The target was a bacterial acyl-CoA thioesterase, an enzyme that hydrolyses acyl-CoA to a free acid and coenzyme A. The site lay across two helical segments and their adjoining loops, where charged residues bordered a hydrophobic patch.

Target sequence: MSENISFETTIRVRYCEVDKMGVLHHSRYLAYFEIGRTEFLRTSGFSYREFEDARLYLVIVKVSCNYKYPIRYDDVVRVITTLKRMTPAKIEHTYEIWNEDKSILHAAGESTLACVDDTGTLQRIPDFLLNLSYPSPPKSGGD

Starting nanobody (VHH) sequence: QVQLQESGGGLVQAGGSLRLSCAASGNESDLRLMGWYRQAPGKEREFVAAIFTSGRPYYADSVKGRFTISRDNAKNTVYLQMNSLKPEDTAVYYCASFVGSYWGQGTQVTVSS

Computed backbone of the complex, before any changes:
């Protein structure tokens, strides 16, 4: 089954993340993507840090973001991170950043990760990483 | 640079148990994430279990609750305790270091019905 799985992260936009007009800086959207994919991995029971301690570094090769509607200080946004594809060569995620009630799509994007060792040399993604189990989403209304 | 030597394979009846060992030597940083793959005749190599130096294990769904992976860091040795064996567990079992993709030569496990 090639059905995609997703994970939702809720973020309240902080004062230090906005410009003089109270609008979220364009670079912070990529940081929100990172929070999304990092927390997504934690649902498997592992962290990026544990993999890095074992010399498995998942690094960005490409990232893109389409900005649709500005996000402002103190907004609550929902970052939906979807695992699009995993191969021995790369991991692809897609992202959507919605407002709190999911009526407005603020931004959408993608990222591609590759695996390197601690010297920066490209290596294949180990099979066990490709086969991690993720929990089923909680029942409706869950956290 | 990394050498892996499996032992403990053999023939066992269904429902039985077997313990595999993997003695590892070489660069210790390449041994931080070790484990087992298996390959049945005519099938692709399949992940079985992994273990970090911390002792944190991870298992394929097909072996959860039946297999236990452990390690002795002082001896650089990883163990796979296989309980409640089934004929579908029949395979060559390979010890692996996942970083750098080091493999042992494999040890045959045959589970008779």
């Amino acid at each position: 089954m090639s059905e995609n799985i997703s994970f939702e992260t809720t973020i309240r936009v902080r004062y230090c993340e906005v410009d003089k007009m109270g609008v979220l800086h364009h670079s912070r959207y990529l940081a929100y993507f990172e929070i999304g994919r990092t927390e997504f991995l934690r649902t498997s029971g592992f962290s990026y840090r544990e993999f890095e301690d074992a010399r498995l570094y998942l690094v960005i090769v490409k990232v893109s973001c389409n900005y649709k509607y500005p996000i402002r200080y103190d907004d609550v946004v929902r970052v939906i991170t979807t695992l699009k594809r995993m191969t021995p060569a790369k991991i692809e995620h897609t992202y959507e950043i919605w407002n709190e009630d999911k009526s407005i799509l603020h931004a959408a994007g993608e990222s591609t990760l590759a695996c390197v060792d601690d010297t920066g040399t490209l290596q294949r993604i180990p099979d066990f990483l490709l086969n991690l189990s993720y929990p089923s989403p909680p029942k409706s209304g869950g956290d | 640079q990394v050498q892996l030597q499996e032992s403990g394979g053999g023939l066992v009846q269904a429902g039985g148990s077997l313990r595999l060992s993997c003695a590892a030597s070489g660069n210790e940083s390449d041994l931080r994430l070790m484990g087992w793959y298996r390959q049945a005749p005519g099938k692709e190599r399949e992940f079985v279990a992994a273990i970090f130096t911390s002792g944190r294990p991870y298992y394929a769904d097909s072996v959860k609750g039946r297999f236990t992976i452990s390690r002795d860091n002082a001896k650089n040795t990883v163990y796979l305790q296989m309980n409640s064996l089934k004929p579908e567990d029949t395979a060559v079992y390979y010890c692996a270091s996942f970083v750098g993709s080091y493999w042992g030569q494999g040890t045959q496990v045959t589970v008779s019905s």

All structures were computed, and every change in binding came from a model's assessment of the predicted interface, not from measurement. Residues were numbered sequentially along each chain, without an antibody scheme.

The first design, S29D/L33Y/Y58F, altered CDR1 and CDR2 of the starting nanobody. Binder Ser29 had rested against target Arg55, and Leu33 against Phe128, while binder Tyr58 had contacted Phe46, Phe128 and Leu132 and hydrogen-bonded to the Ser133 backbone. The modelled interaction became much weaker, with no reliable placement of the binder. A missing hydroxyl at 58 or extra bulk at 33 could have contributed, but the effects were not separable.

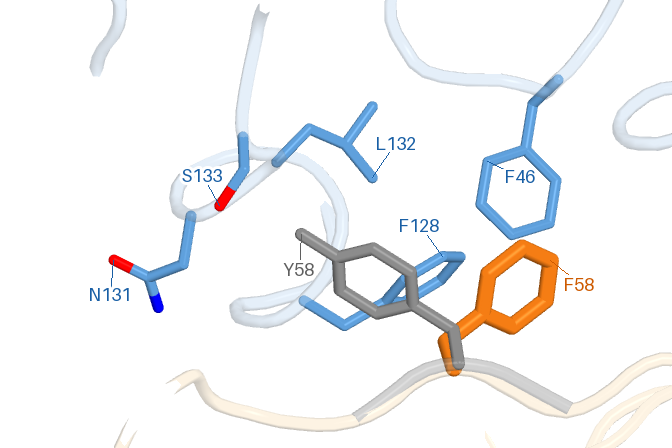
Y58F, overlaid on the earlier pose, with the old side chain in gray, the new one in orange and target residues, including Phe46, Phe128 and Ser133, in blue. In every panel, a dashed line is a polar contact in that particular model; the discussion ignores those that don't recur across predictions.

R32K replaced a CDR1 arginine that had lain against target Ala54 and hydrogen-bonded to the Asp53 backbone. It was predicted to strengthen binding and became the running best. Lys32 kept the Ala54 contact and formed a salt bridge with Asp53, suggesting that the shorter side chain positioned its charge better. Elsewhere, binder Tyr37 gained a hydrogen bond to target Asp127, while binder Tyr58 lost its bond to Ser133.

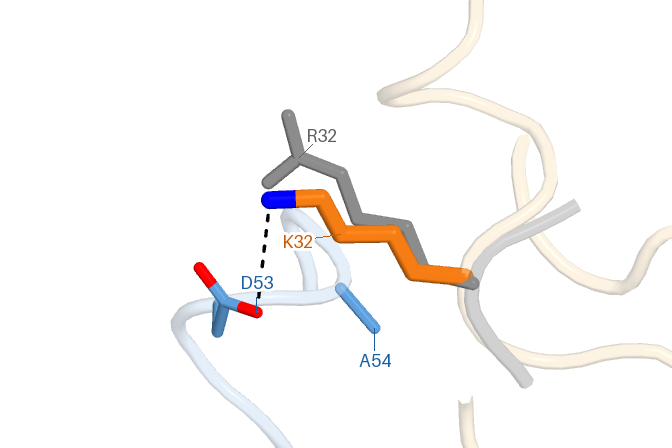
R32K beside target Asp53 and Ala54.

S29L/R56W/G100E involved all three CDRs. Binder Ser29 had grazed target Ala54 and Arg55, Arg56 had formed a salt bridge with Glu50 and a hydrogen bond to the Gly45 backbone, and the Gly100 backbone had bonded to Gln123. The combination was expected to hurt binding severely and gave no dependable pose. Tryptophan cannot reproduce arginine's pairing with Glu50, a plausible cost, although that replacement was never tested alone.

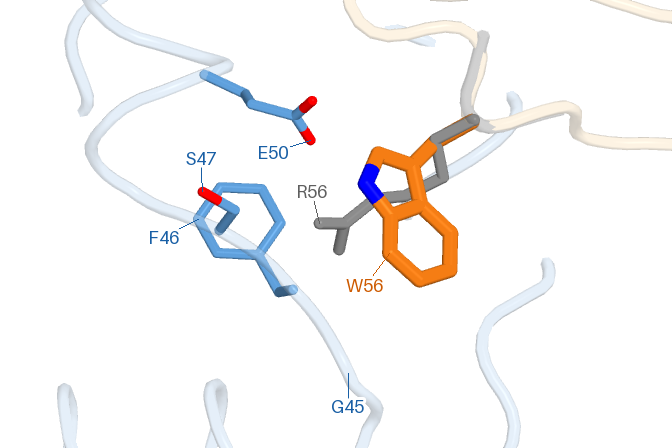
R56W, overlaid on the earlier pose, near target Gly45, Phe46 and Glu50.

F52N changed a CDR2 phenylalanine that had nestled among target Glu50, Phe51, Ala54 and Phe128. Predicted binding weakened sharply, and the binder's position became uncertain. The ring had spanned both helical segments, and a small polar amide probably could not fill that largely hydrophobic space.

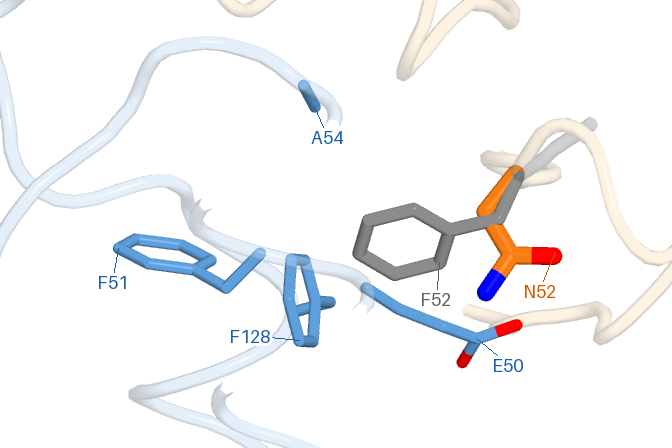
F52N, overlaid on the earlier pose, among target Glu50, Phe51, Ala54 and Phe128.

Y58L replaced the CDR2 tyrosine, which in the running best lay against target Phe128 and Leu132. The modelled interaction was far weaker, and no trustworthy pose emerged. Hydrophobic character alone apparently did not suffice at this position.

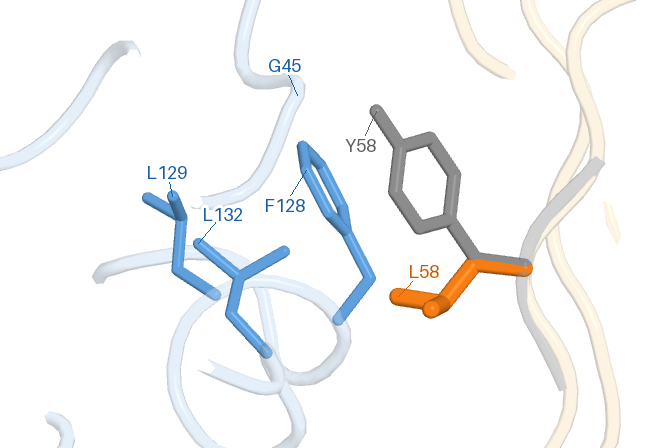
Y58L, overlaid on the earlier pose, near target Phe128, Leu129 and Leu132.

Y58M exchanged the same tyrosine, still beside target Phe128 and Leu132, for a flexible methionine. This too was predicted to weaken binding greatly, leaving the pose unresolved. Flexibility did not seem to compensate for the lost tyrosine, and the R32K design remained the running best.

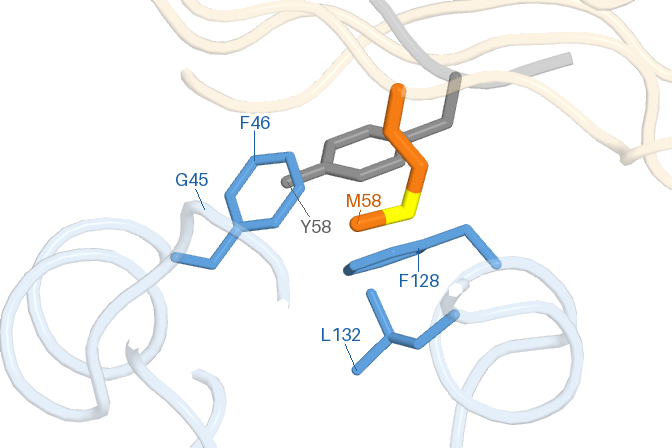
Y58M near target Phe46, Phe128 and Leu132.

D30R reversed the charge of a CDR1 aspartate that had formed a salt bridge with target Arg55. The modelled interaction grew stronger, and the replacement was carried forward with R32K. Arg30 paired instead with target Asp117 and Asp118. Reaching this acidic loop probably outweighed both the lost bridge and a new, close approach between the positive charges of binder Lys32 and target Arg55.

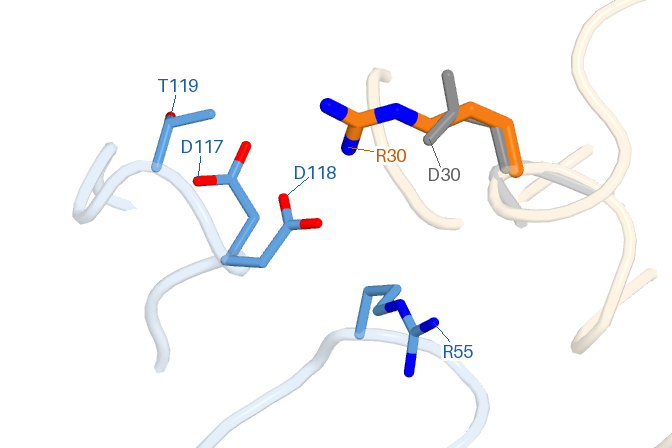
D30R with target Arg55, Asp117 and Asp118.

In L33I/S54R/F98M, the original Leu33 had touched target Phe128, Ser54 in CDR2 had hydrogen-bonded to Glu50, and Phe98 in CDR3 had covered Pro126. The set was expected to hurt considerably. Without a reliable pose, the contacts could not show whether altered hydrophobic packing or the much larger residue at 54 was responsible.

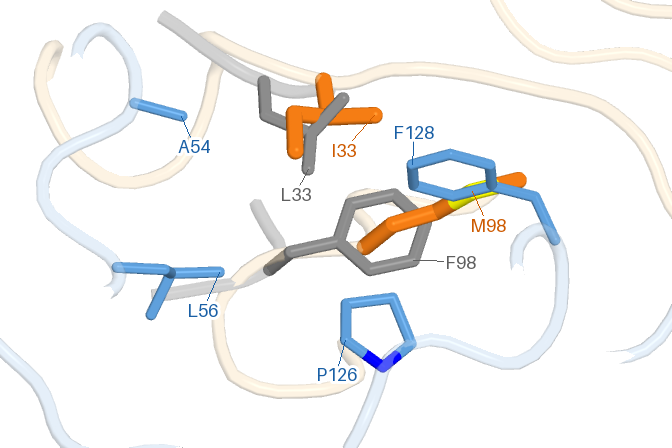
L33I and F98M near target Ala54, Leu56, Pro126 and Phe128.

R30S/K32I/T53N replaced binder Arg30, paired with target Asp117 and Asp118, binder Lys32, paired with Asp53, and CDR2 Thr53, which had only brushed Asp53. Predicted binding fell far below that of the running best, and the complex could not be placed with confidence. Removing both positive charges from opposite these aspartates was a likely cause, though a contribution from T53N could not be excluded.

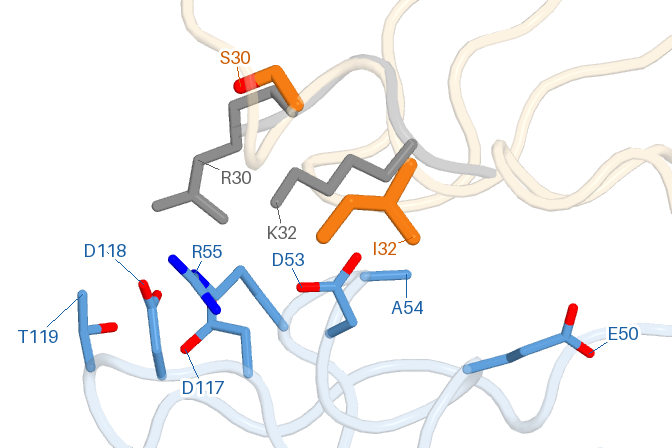
K32I and R30S, overlaid on the earlier pose, near target Asp53, Arg55, Asp117 and Asp118.

L33V/F52Y/S54Y altered the centre of the interface, where binder Leu33 had met target Phe128, Phe52 had sat among Glu50, Phe51, Ala54 and Phe128, and Ser54 had bonded to Glu50. The modelled interaction weakened greatly, with no well-defined pose. The tyrosines may have crowded the helix while valine left a gap, but no single replacement could be blamed.

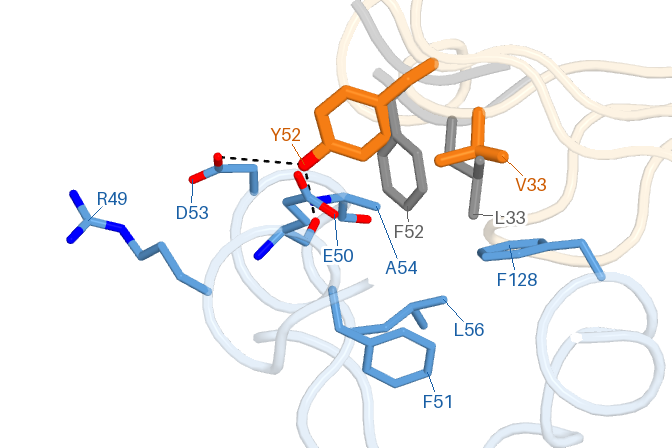
F52Y and L33V near target Glu50, Phe51, Ala54 and Phe128.

R30W put an aromatic ring in place of the binder arginine that had bridged to target Asp117 and Asp118. It was predicted to weaken binding by a wide margin. Trp30 leaned on target Arg55 instead, and binder Lys32 also lost its salt bridge to Asp53. This single replacement supported the inference that arginine had helped through its charge and reach, which bulk could not supply.

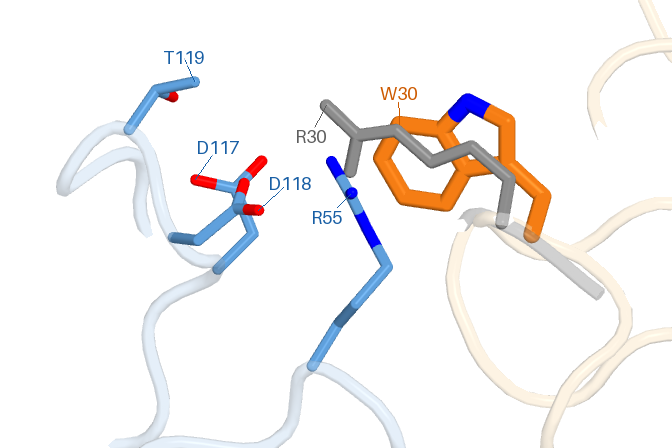
R30W with target Arg55, Asp117 and Asp118.

L33F/Y58S/V99R changed binder Leu33, next to target Phe128, Tyr58, next to Phe128 and Leu132, and CDR3 Val99, next to Leu56. The design was expected to hurt binding badly, and its pose was unreliable. It enlarged one hydrophobic side chain, shortened another and charged a third, any of which might have disturbed the fit.

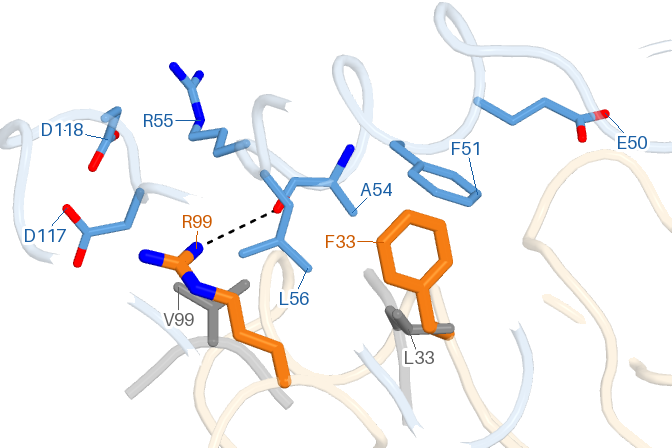
V99R and L33F near target Phe51, Ala54, Arg55, Leu56 and Asp117.

P57A replaced a CDR2 proline that had made no consistent contact with the target. The modelled interaction was essentially unchanged, so the running best remained R32K/D30R. Ala57 also made no lasting contact, which probably explained the neutral result.

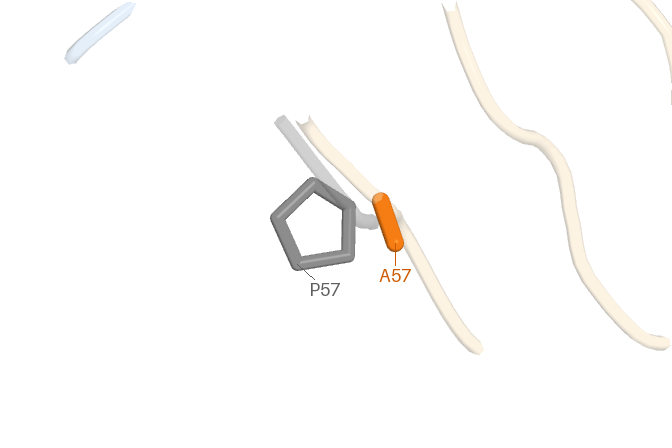
P57A, with no target residue near enough to be drawn.

S29D/Y58I/F98Y changed binder Ser29, which had skimmed target Ala54 and Arg55, Tyr58, which had contacted Phe128 and Leu132, and Phe98, which had rested on Pro126. Together they were predicted to strengthen binding, and all three joined the running best. Asp29 formed a salt bridge with target Arg55, despite lying near the like charge of Asp118. Ile58 fitted against Phe46 and Phe128, and Tyr98 against Pro126 and Phe128, although binder Lys32 lost its bridge to Asp53. The new charge pair and aromatic contacts may have shared the benefit. S29D had also been in the first design, and leucine and methionine had fared poorly at 58, so side-chain shape or the accompanying replacements probably mattered.

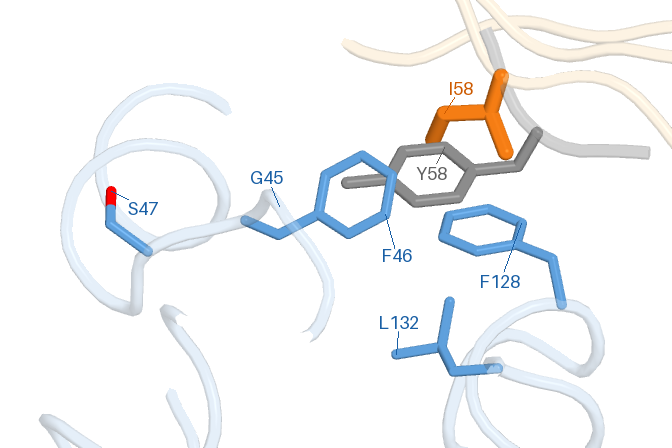
Y58I near target Phe46, Phe128 and Leu132.

P57A/V99S/G100D combined replacement of the non-contacting proline with changes in CDR3. Binder Val99 by then lay against target Arg55, Leu56 and Asp117, and the Gly100 backbone hydrogen-bonded to Gln123. The modelled interaction became stronger, making this design the running best. Asp100 formed a salt bridge with target Arg124, though close to the negative Asp127, while Ser99 met Pro126 and Ala57 lightly touched Phe46. Binder Arg30 kept its bridge to Asp118 but lost the one to Asp117. Because P57A alone had been neutral in an earlier background, the CDR3 pair seemed the likelier source of the gain, but neither replacement was isolated.

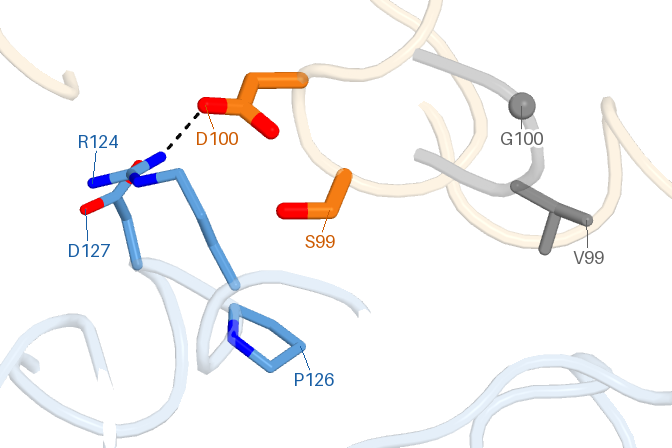
V99S and G100D, with the old binder overlaid on the new pose, near target Arg124, Pro126 and Asp127.

D29I replaced the binder aspartate that had paired with target Arg55 while sitting near Asp118. It was expected to hurt binding greatly and was not kept. Ile29 still touched Arg55 but could not form the salt bridge, and the links from binder Arg30 to Asp118 and from binder Tyr37 to Asp127 also disappeared. The charge pair was apparently worth more than relief from the nearby repulsion.

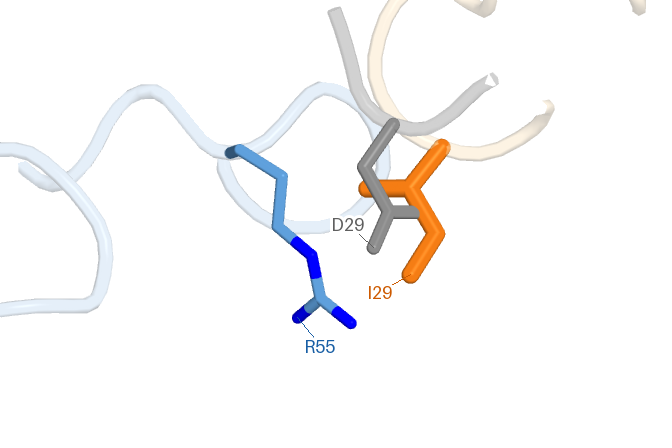
D29I beside target Arg55.

The best design overall was S29D/D30R/R32K/P57A/Y58I/F98Y/V99S/G100D. Its interface was modelled with confidence, and its predicted binding was far stronger than that of the starting nanobody.

Final sequence: QVQLQESGGGLVQAGGSLRLSCAASGNEDRLKLMGWYRQAPGKEREFVAAIFTSGRAIYADSVKGRFTISRDNAKNTVYLQMNSLKPEDTAVYYCASYSDSYWGQGTQVTVSS

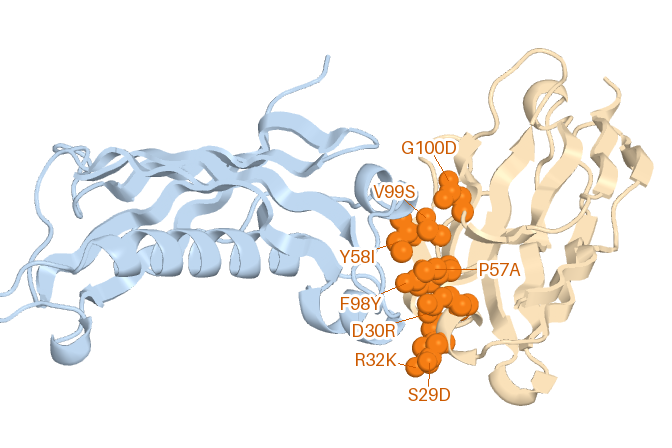
The final complex, with the target in pale blue, the binder in pale orange and side chains that differ from the start as orange spheres.

Taken together, the predictions favored a hydrophobic centre surrounded by matched charges. Binder Leu33, Phe47, Phe52 and Ile58 gathered around target Phe128, with phenylalanine at 52 also reaching Phe46, Phe51 and Ala54. Position 58 accommodated tyrosine or, alongside other replacements, isoleucine. In the final model, binder Tyr98 had shifted onto target Arg55, Leu56 and Asp117 and hydrogen-bonded to the Arg55 backbone, leaving Pro126 to the small Ser99.

At the rim, the favored binder residues were aspartate at 29 for target Arg55, arginine at 30 for the Asp117–Asp118 loop, and lysine at 32 beside Ala54. Arginine at 56 for target Glu50 and aspartate at 100 for Arg124 fitted the same pattern, although they were tested only in combinations. Framework Tyr37 and Lys64 added hydrogen bonds to target Asp127 and Ser133. The predictions argued against trading the charges at 29 or 30 for hydrophobic side chains, placing a small polar residue at 52, or introducing leucine or methionine alone at 58. Every design that altered Leu33 also fared poorly, always with other replacements, so retaining it was the cautious choice.